Fitting a nanobody to a mixed surface on a DUF83 protein

A surface that mixes oily and charged side chains poses an awkward chemical problem. A binder gains by shielding the oily groups from water, but any charge it buries along the way needs a partner. This site on a DUF83 domain-containing protein from Pseudomonadota had both features, with hydrophobic residues on its strands and several arginines and a glutamate in its loops.

The target sequence, possibly one domain of the protein: MALTIVHRRRLRAIWRSAGWPCQDMVEVELLAEGWLERVRHDTGHETLRVTDTGVAVLAETLQRNRAARDAHEELVERVARDMTRAGRIAWRGLGLRAKVGDDWVMAMPDVFSIRNTTVEDYLEPVVHEIKVRRADLLSDLKREAKRSAYLQLCGECWYVIREGIARPEEIPPECGVIVAGDNVLDVARPAPRRAMKLPFQAWMALAKATPVEGAIHDDSQSWLGAPSVE

The starting nanobody: QVQLVESGGGLVQPGGSLRLSCAASGISLIESTVGWYRQAPGKQRELVARSFFFGALSYADSVKGRFTISRDNDKSTVYLQMNSLKPEDTAVYYCNIDHFDEEEGRRVDSWGQGTQVTVSS

A model of the two together, with the target as the first chain:
Amino acid sequence: MALTIVHRRRLRAIWRSAGWPCQDMVEVELLAEGWLERVRHDTGHETLRVTDTGVAVLAETLQRNRAARDAHEELVERVARDMTRAGRIAWRGLGLRAKVGDDWVMAMPDVFSIRNTTVEDYLEPVVHEIKVRRADLLSDLKREAKRSAYLQLCGECWYVIREGIARPEEIPPECGVIVAGDNVLDVARPAPRRAMKLPFQAWMALAKATPVEGAIHDDSQSWLGAPSVE
Amino acid sequence: QVQLVESGGGLVQPGGSLRLSCAASGISLIESTVGWYRQAPGKQRELVARSFFFGALSYADSVKGRFTISRDNDKSTVYLQMNSLKPEDTAVYYCNIDHFDEEEGRRVDSWGQGTQVTVSS
Repeated sequence: MALTIVHRRRLRAIWRSAGWPCQDMVEVELLAEGWLERVRHDTGHETLRVTDTGVAVLAETLQRNRAARDAHEELVERVARDMTRAGRIAWRGLGLRAKVGDDWVMAMPDVFSIRNTTVEDYLEPVVHEIKVRRADLLSDLKREAKRSAYLQLCGECWYVIREGIARPEEIPPECGVIVAGDNVLDVARPAPRRAMKLPFQAWMALAKATPVEGAIHDDSQSWLGAPSVE
Repeated sequence: QVQLVESGGGLVQPGGSLRLSCAASGISLIESTVGWYRQAPGKQRELVARSFFFGALSYADSVKGRFTISRDNDKSTVYLQMNSLKPEDTAVYYCNIDHFDEEEGRRVDSWGQGTQVTVSS
């Protein structure tokens, strides 16, 4: 029996609960697999309990989620470092607001960067969004309002995806695609370049935030780890 | 004024190697996207390899695993290491730099004159 993400979600929900049965097919399949068991109480009612085998499945899922989070953060740091080495000012996890239709949408790009310039028209804002798991990418792709917000806040919008989680054509054409391998970032599709002006509320967010520390002009050890501070 | 001078082309046997160089003057490579294009007789110019200003690379499918683009920003030089050369790699190879031009207020492309690579079968 091939168990899906729906089964793992149900297993976790039951583990966190009193175990009241709903008697649907997902529950039956979890019982048949031995991840759940029925418990009869003195009052005659039954509840569901996660077996030791089921607990092991949950532990594996939590381990996978922790590993994915670590991989995501490592790639975000790499992209941000690459932006600062290119002489740009970069921010990680910056909360930005954009108006999509009549609604304000909060966008938190993994990396946001601009050219280091005093001329507003020369800024060239760029967004990079990092995905290391297919499930997270697919969920993100359904969030059209969020993507529209990114597109109003940058002239180039890029998805950086871990190798193997998707084909580039699965990413909307208004965004570029970078495929991240072990040691190489490969551009599978260049981002379209769009003219735009950064709105005032984005400037307020930038003013309140701390940018990533940049490498200085003569950083002979930048590839050995530590960036220089000017 | 931006000037790009390619070198390293020539005649080579199939399976051989060449290393192309592009010396850039009048421009900083740090914020620049650099690349190599090629044009065979009777064909349109095509991308061979690019090194984006943010460190990512792009290669044409026909050269993946055989060609390697690199750059030395301190020396203002772009390289293309070409291994396992095939007769279909015969073309004029052009250096390209996509850079922000403050007088134009936008990114522009600068091109070299090209260097001939001939792979004789």

All structures and binding effects described here were computed by a predictive model, not measured at the bench. Residues are numbered sequentially along each chain, not by an antibody scheme. Each trial mutated the baseline, meaning the best nanobody so far, in its binding loops, CDR1 to CDR3.

The first trial, R107E in CDR3, made the modelled interaction much weaker. The arginine had formed a salt bridge with target E124, despite lying near target R88, R115 and R193. Glutamate might seem suited to such positive surroundings, but the variant could not be placed reliably, suggesting that the pairing with E124 mattered more.

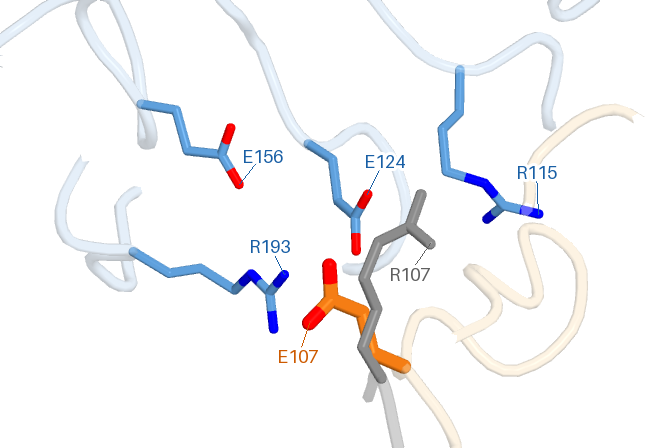
R107E laid onto the earlier pose near target R115, E124 and R193, with the old side chain gray, the new one orange and target residues blue. Each close-up shows one of several predicted models, with close polar atoms joined by dashes; a bond that most other predictions lack is treated as absent in the text.

With E31D/D98E, the modelled interaction got stronger, and this became the baseline. In CDR1, the shorter D31 kept the salt bridge to target R115 but no longer packed against it. In CDR3, the longer E98 kept the bridge to target R193. Better spacing of the charges may have helped, though this trial could not credit either mutation alone.

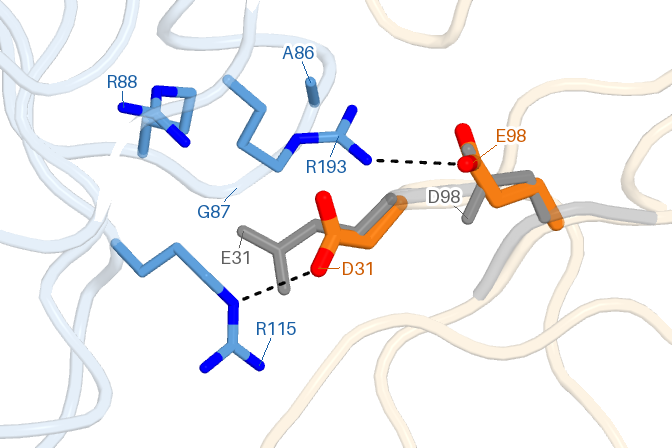
E31D/D98E with target R88, R115 and R193.

F100L, in CDR3, weakened the predicted interaction sharply. The phenylalanine had rested against target R115, Y122 and E124, whereas leucine reached only Y122. Nanobody F54 also lost contact with target V187, and a new salt bridge from nanobody K64 to target D186 did not compensate. The broad ring probably spanned this patch better.

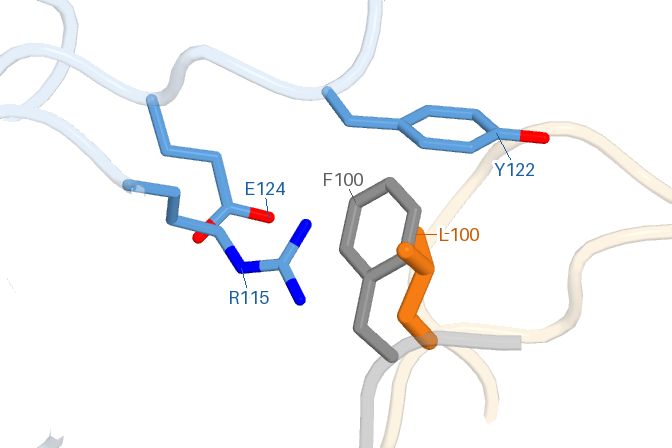
F100L beside target R115, Y122 and E124.

Next came A56V in CDR2, and the modelled interaction became far weaker. Alanine had touched target L185, and valine added D186 and V187, but neighbouring nanobody L57 lost its backbone hydrogen bond to L185. The extra bulk may have pried the two backbones apart.

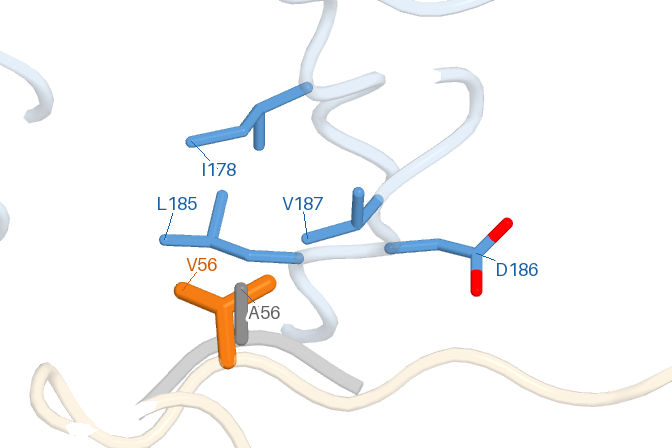
A56V among target I178, L185, D186 and V187.

S58N/R107P left the predicted interaction much weaker. In CDR2, S58 had only grazed target D186 and V187, while R107 had supplied the bridge to target E124, which proline cannot form. No dependable pose emerged, and the two effects could not be separated here.

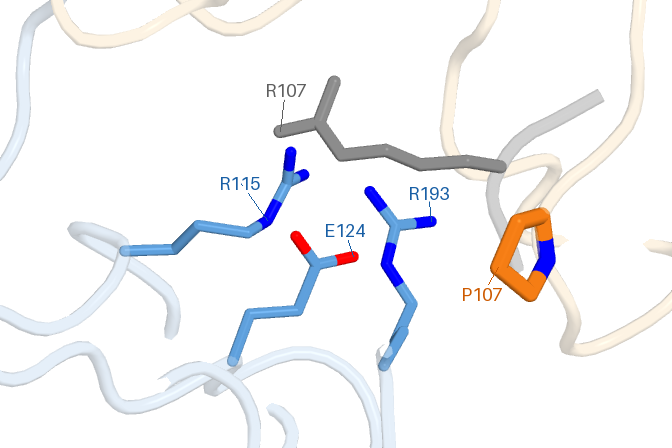
R107P with target R115, E124 and R193.

F52L, in CDR2, strengthened the modelled interaction and joined the baseline. Phenylalanine had contacted target V187, and leucine touched both V187 and W158. Nanobody F54 traded target V187 for H128, nanobody A56 reached target I178, and nanobody E102 gained a salt bridge to target R115. The smaller hydrophobic side chain seems to have let the loop settle more snugly on the strands.

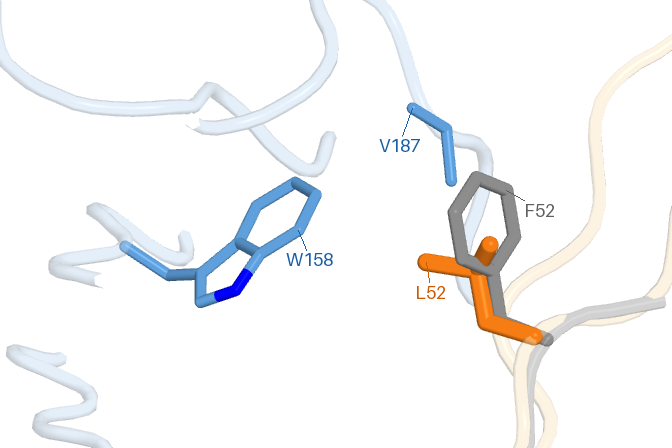
F52L next to target W158 and V187.

After G55K, also in CDR2, the predicted interaction was far weaker. Glycine had made no lasting target contact. Lysine lay against target D82 without forming a salt bridge, and nanobody F54 lost target H128. Perhaps the loop needed a backbone shape that glycine adopts more easily.

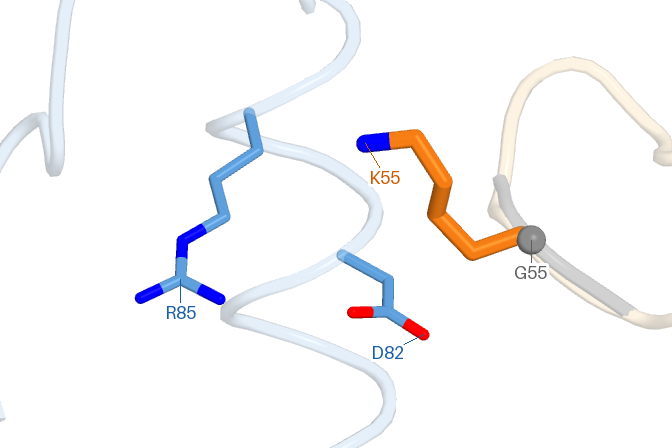
G55K near target D82 and R85.

The pair I30V/F100I gave a weaker modelled interaction. In CDR1, valine preserved the contact with target A86. Isoleucine at position 100 kept target R115 but lost Y122 and E124, and nanobody E102 lost its salt bridge to R115 and its backbone hydrogen bond to Y122. New contacts from nanobody G105 and R106 did not make up the difference. The contacts pointed toward the missing ring, though neither mutation was isolated.

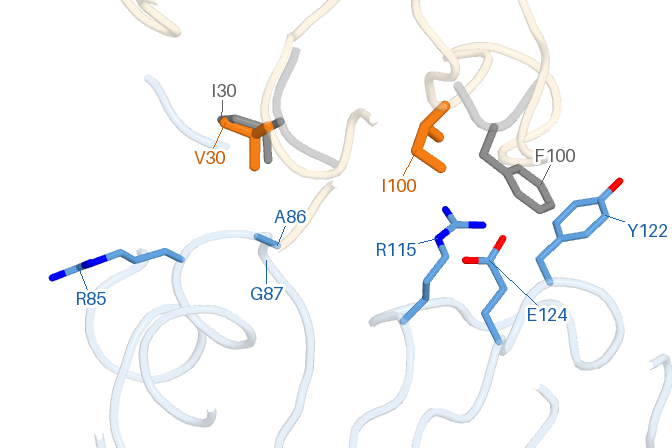
I30V/F100I with target A86, R115, Y122 and E124.

F53N/R107Y greatly weakened the modelled interaction. It removed both a CDR2 ring that had leaned on target R88 and the charge that had paired with target E124. Either loss could have mattered, and the variant had no trustworthy pose to inspect.

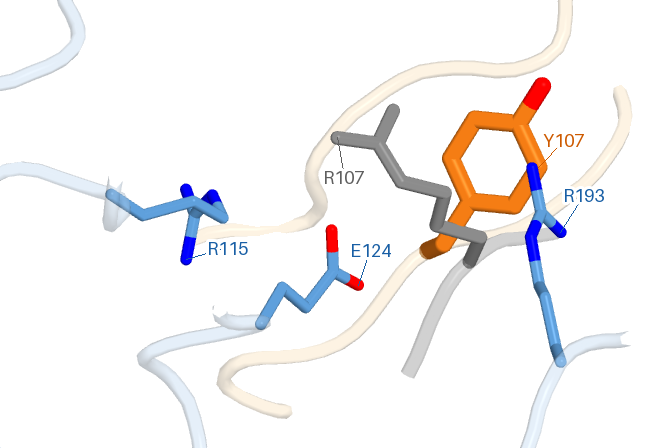
R107Y laid onto the earlier pose beside target R115, E124 and R193.

The predicted interaction got weaker with I30V/L52M. Valine again held on to target A86, while methionine kept target W158 but lost V187, and nanobody F54 slipped off target H128. Branched leucine may have filled the space better, but a cost from I30V could not be excluded.

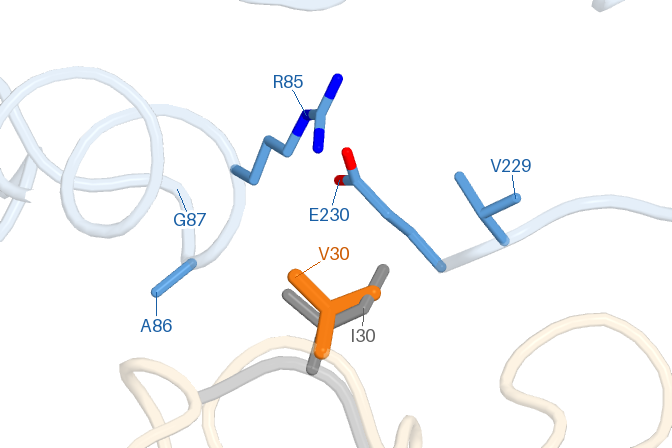
I30V near target R85, A86 and G87.

D31G/G105E also weakened the modelled interaction. Glycine at position 31 exchanged the salt bridge to target R115 for a backbone hydrogen bond to target A86. In CDR3, position 105 went from brushing target Y122 to packing against it, but brought a negative charge near target D121. Nanobody F54, A56 and F100 each lost a contact too. The missing bridge, the repulsion or both could have been responsible.

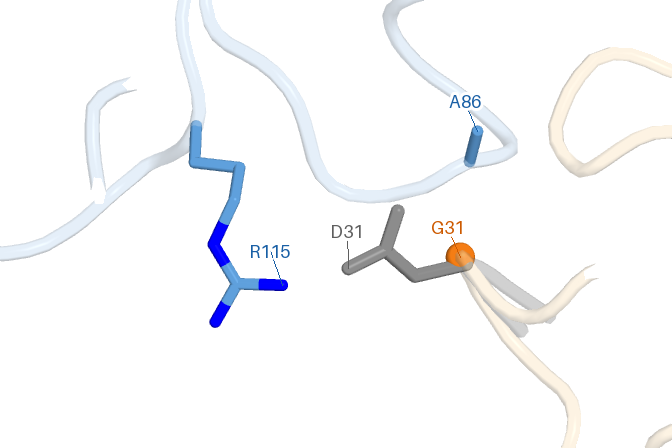
D31G with target A86 and R115.

A56R made the predicted interaction much weaker. Alanine had nestled against target I178 and L185, and with arginine there was no convincing placement of the nanobody. Together with the valine result, this suggested a tight hydrophobic spot with room for little more than a methyl group.

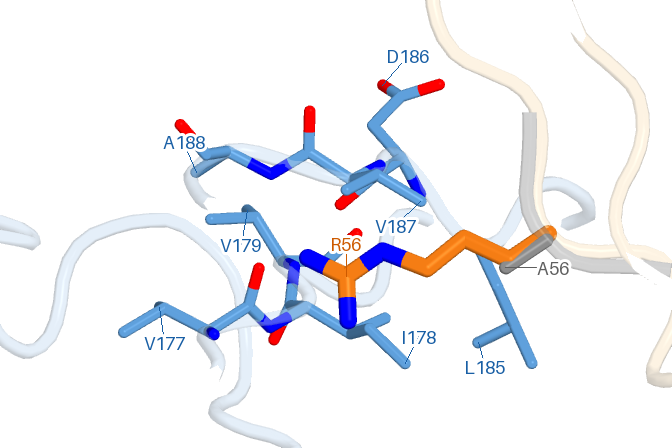
A56R laid onto the earlier pose among target I178, L185 and V187.

With E98Y, the modelled interaction grew weaker. Glutamate had formed a salt bridge with target R193, which tyrosine only skimmed. Aromatic rings can stack on arginine, but here the opposite charge appeared more useful.

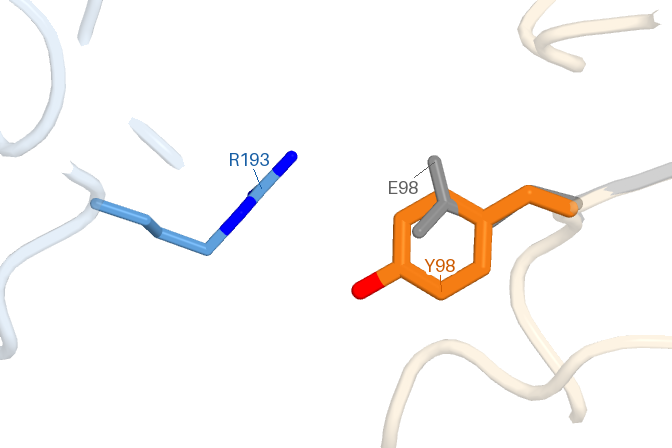
E98Y beside target R193.

E98D, a return to the starting residue, weakened the predicted interaction. Both acids bridged to target R193, so the contacts did not explain the difference, although glutamate's longer reach may have allowed better geometry. This single reversal supported a contribution from D98E to the earlier gain, while the value of E31D remained unsettled.

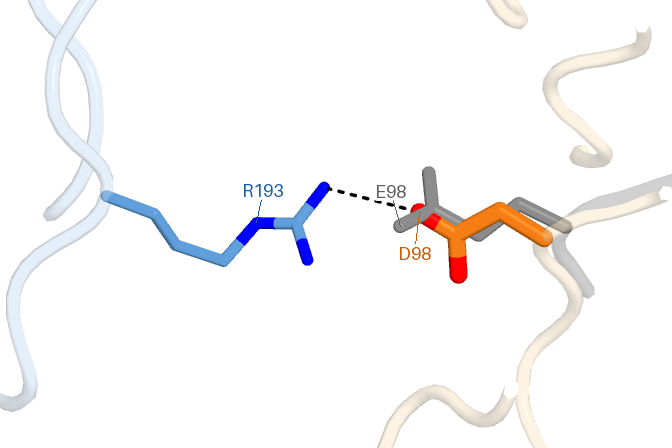
E98D beside target R193.

R107P on its own produced a far weaker modelled interaction. The side chain that had bridged to target E124 was gone, and no reliable pose remained, so proline was damaging even without S58N. It may have distorted the backbone, but every replacement tried here shared the loss of positive charge.

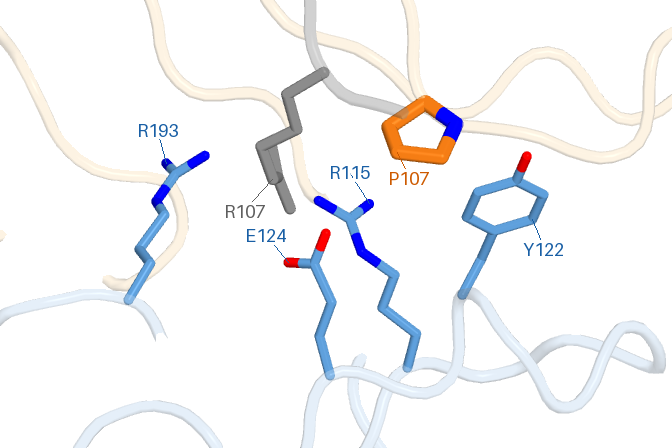
R107P with target R115, Y122, E124 and R193.

Under L52R, the modelled interaction weakened greatly. Arginine still touched target W158 but lost V187, and nanobody F54 lost target H128. The methionine variant had shown the same losses, so the steeper drop may reflect the added cost of putting a charge in an oily patch.

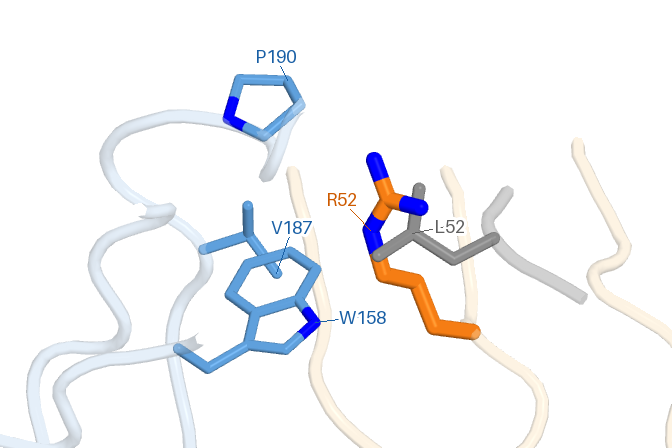
L52R near target W158, V187 and P190.

The best design overall carried E31D/F52L/D98E. Its modelled interaction was much stronger than that of the starting nanobody, and its interface was predicted with moderate confidence.

Its sequence: QVQLVESGGGLVQPGGSLRLSCAASGISLIDSTVGWYRQAPGKQRELVARSLFFGALSYADSVKGRFTISRDNDKSTVYLQMNSLKPEDTAVYYCNIEHFDEEEGRRVDSWGQGTQVTVSS

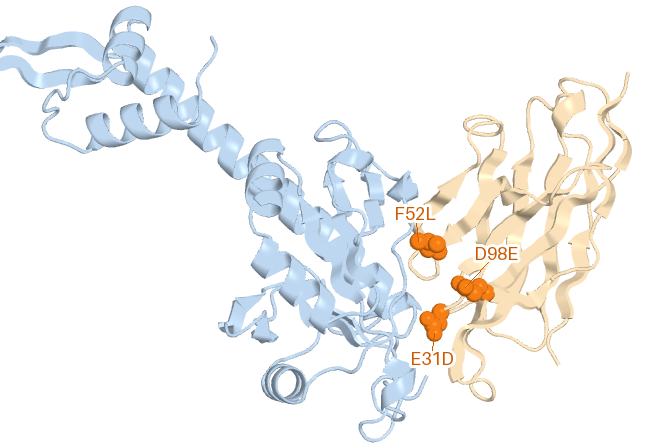
The whole final complex, with the target pale blue, the nanobody pale orange and the side chains of E31D/F52L/D98E as orange spheres.

Against this target, the predictions favored a closely fitted, hydrophobic CDR2. That meant leucine at position 52 against target W158 and V187, a small alanine at 56 and glycine at 55. Alongside them, nanobody F53 rested on target R88, nanobody F54 covered target M83, H128, W158 and I178, and nanobody L57 paired its backbone with target L185 and V187, though none of these three was mutated alone.

Around the target's loops, the predictions favored specific charge pairs: arginine at 107 for target E124, glutamate at 98 for target R193 and, less certainly, acids at 31 and 102 for target R115. They also preferred phenylalanine at 100, spanning target R115, Y122 and E124. The changes to avoid were bulk at 55 or 56, positive charge in the hydrophobic patch, an aliphatic replacement for the ring at 100, and removal of the arginine at 107, however positive its surroundings looked.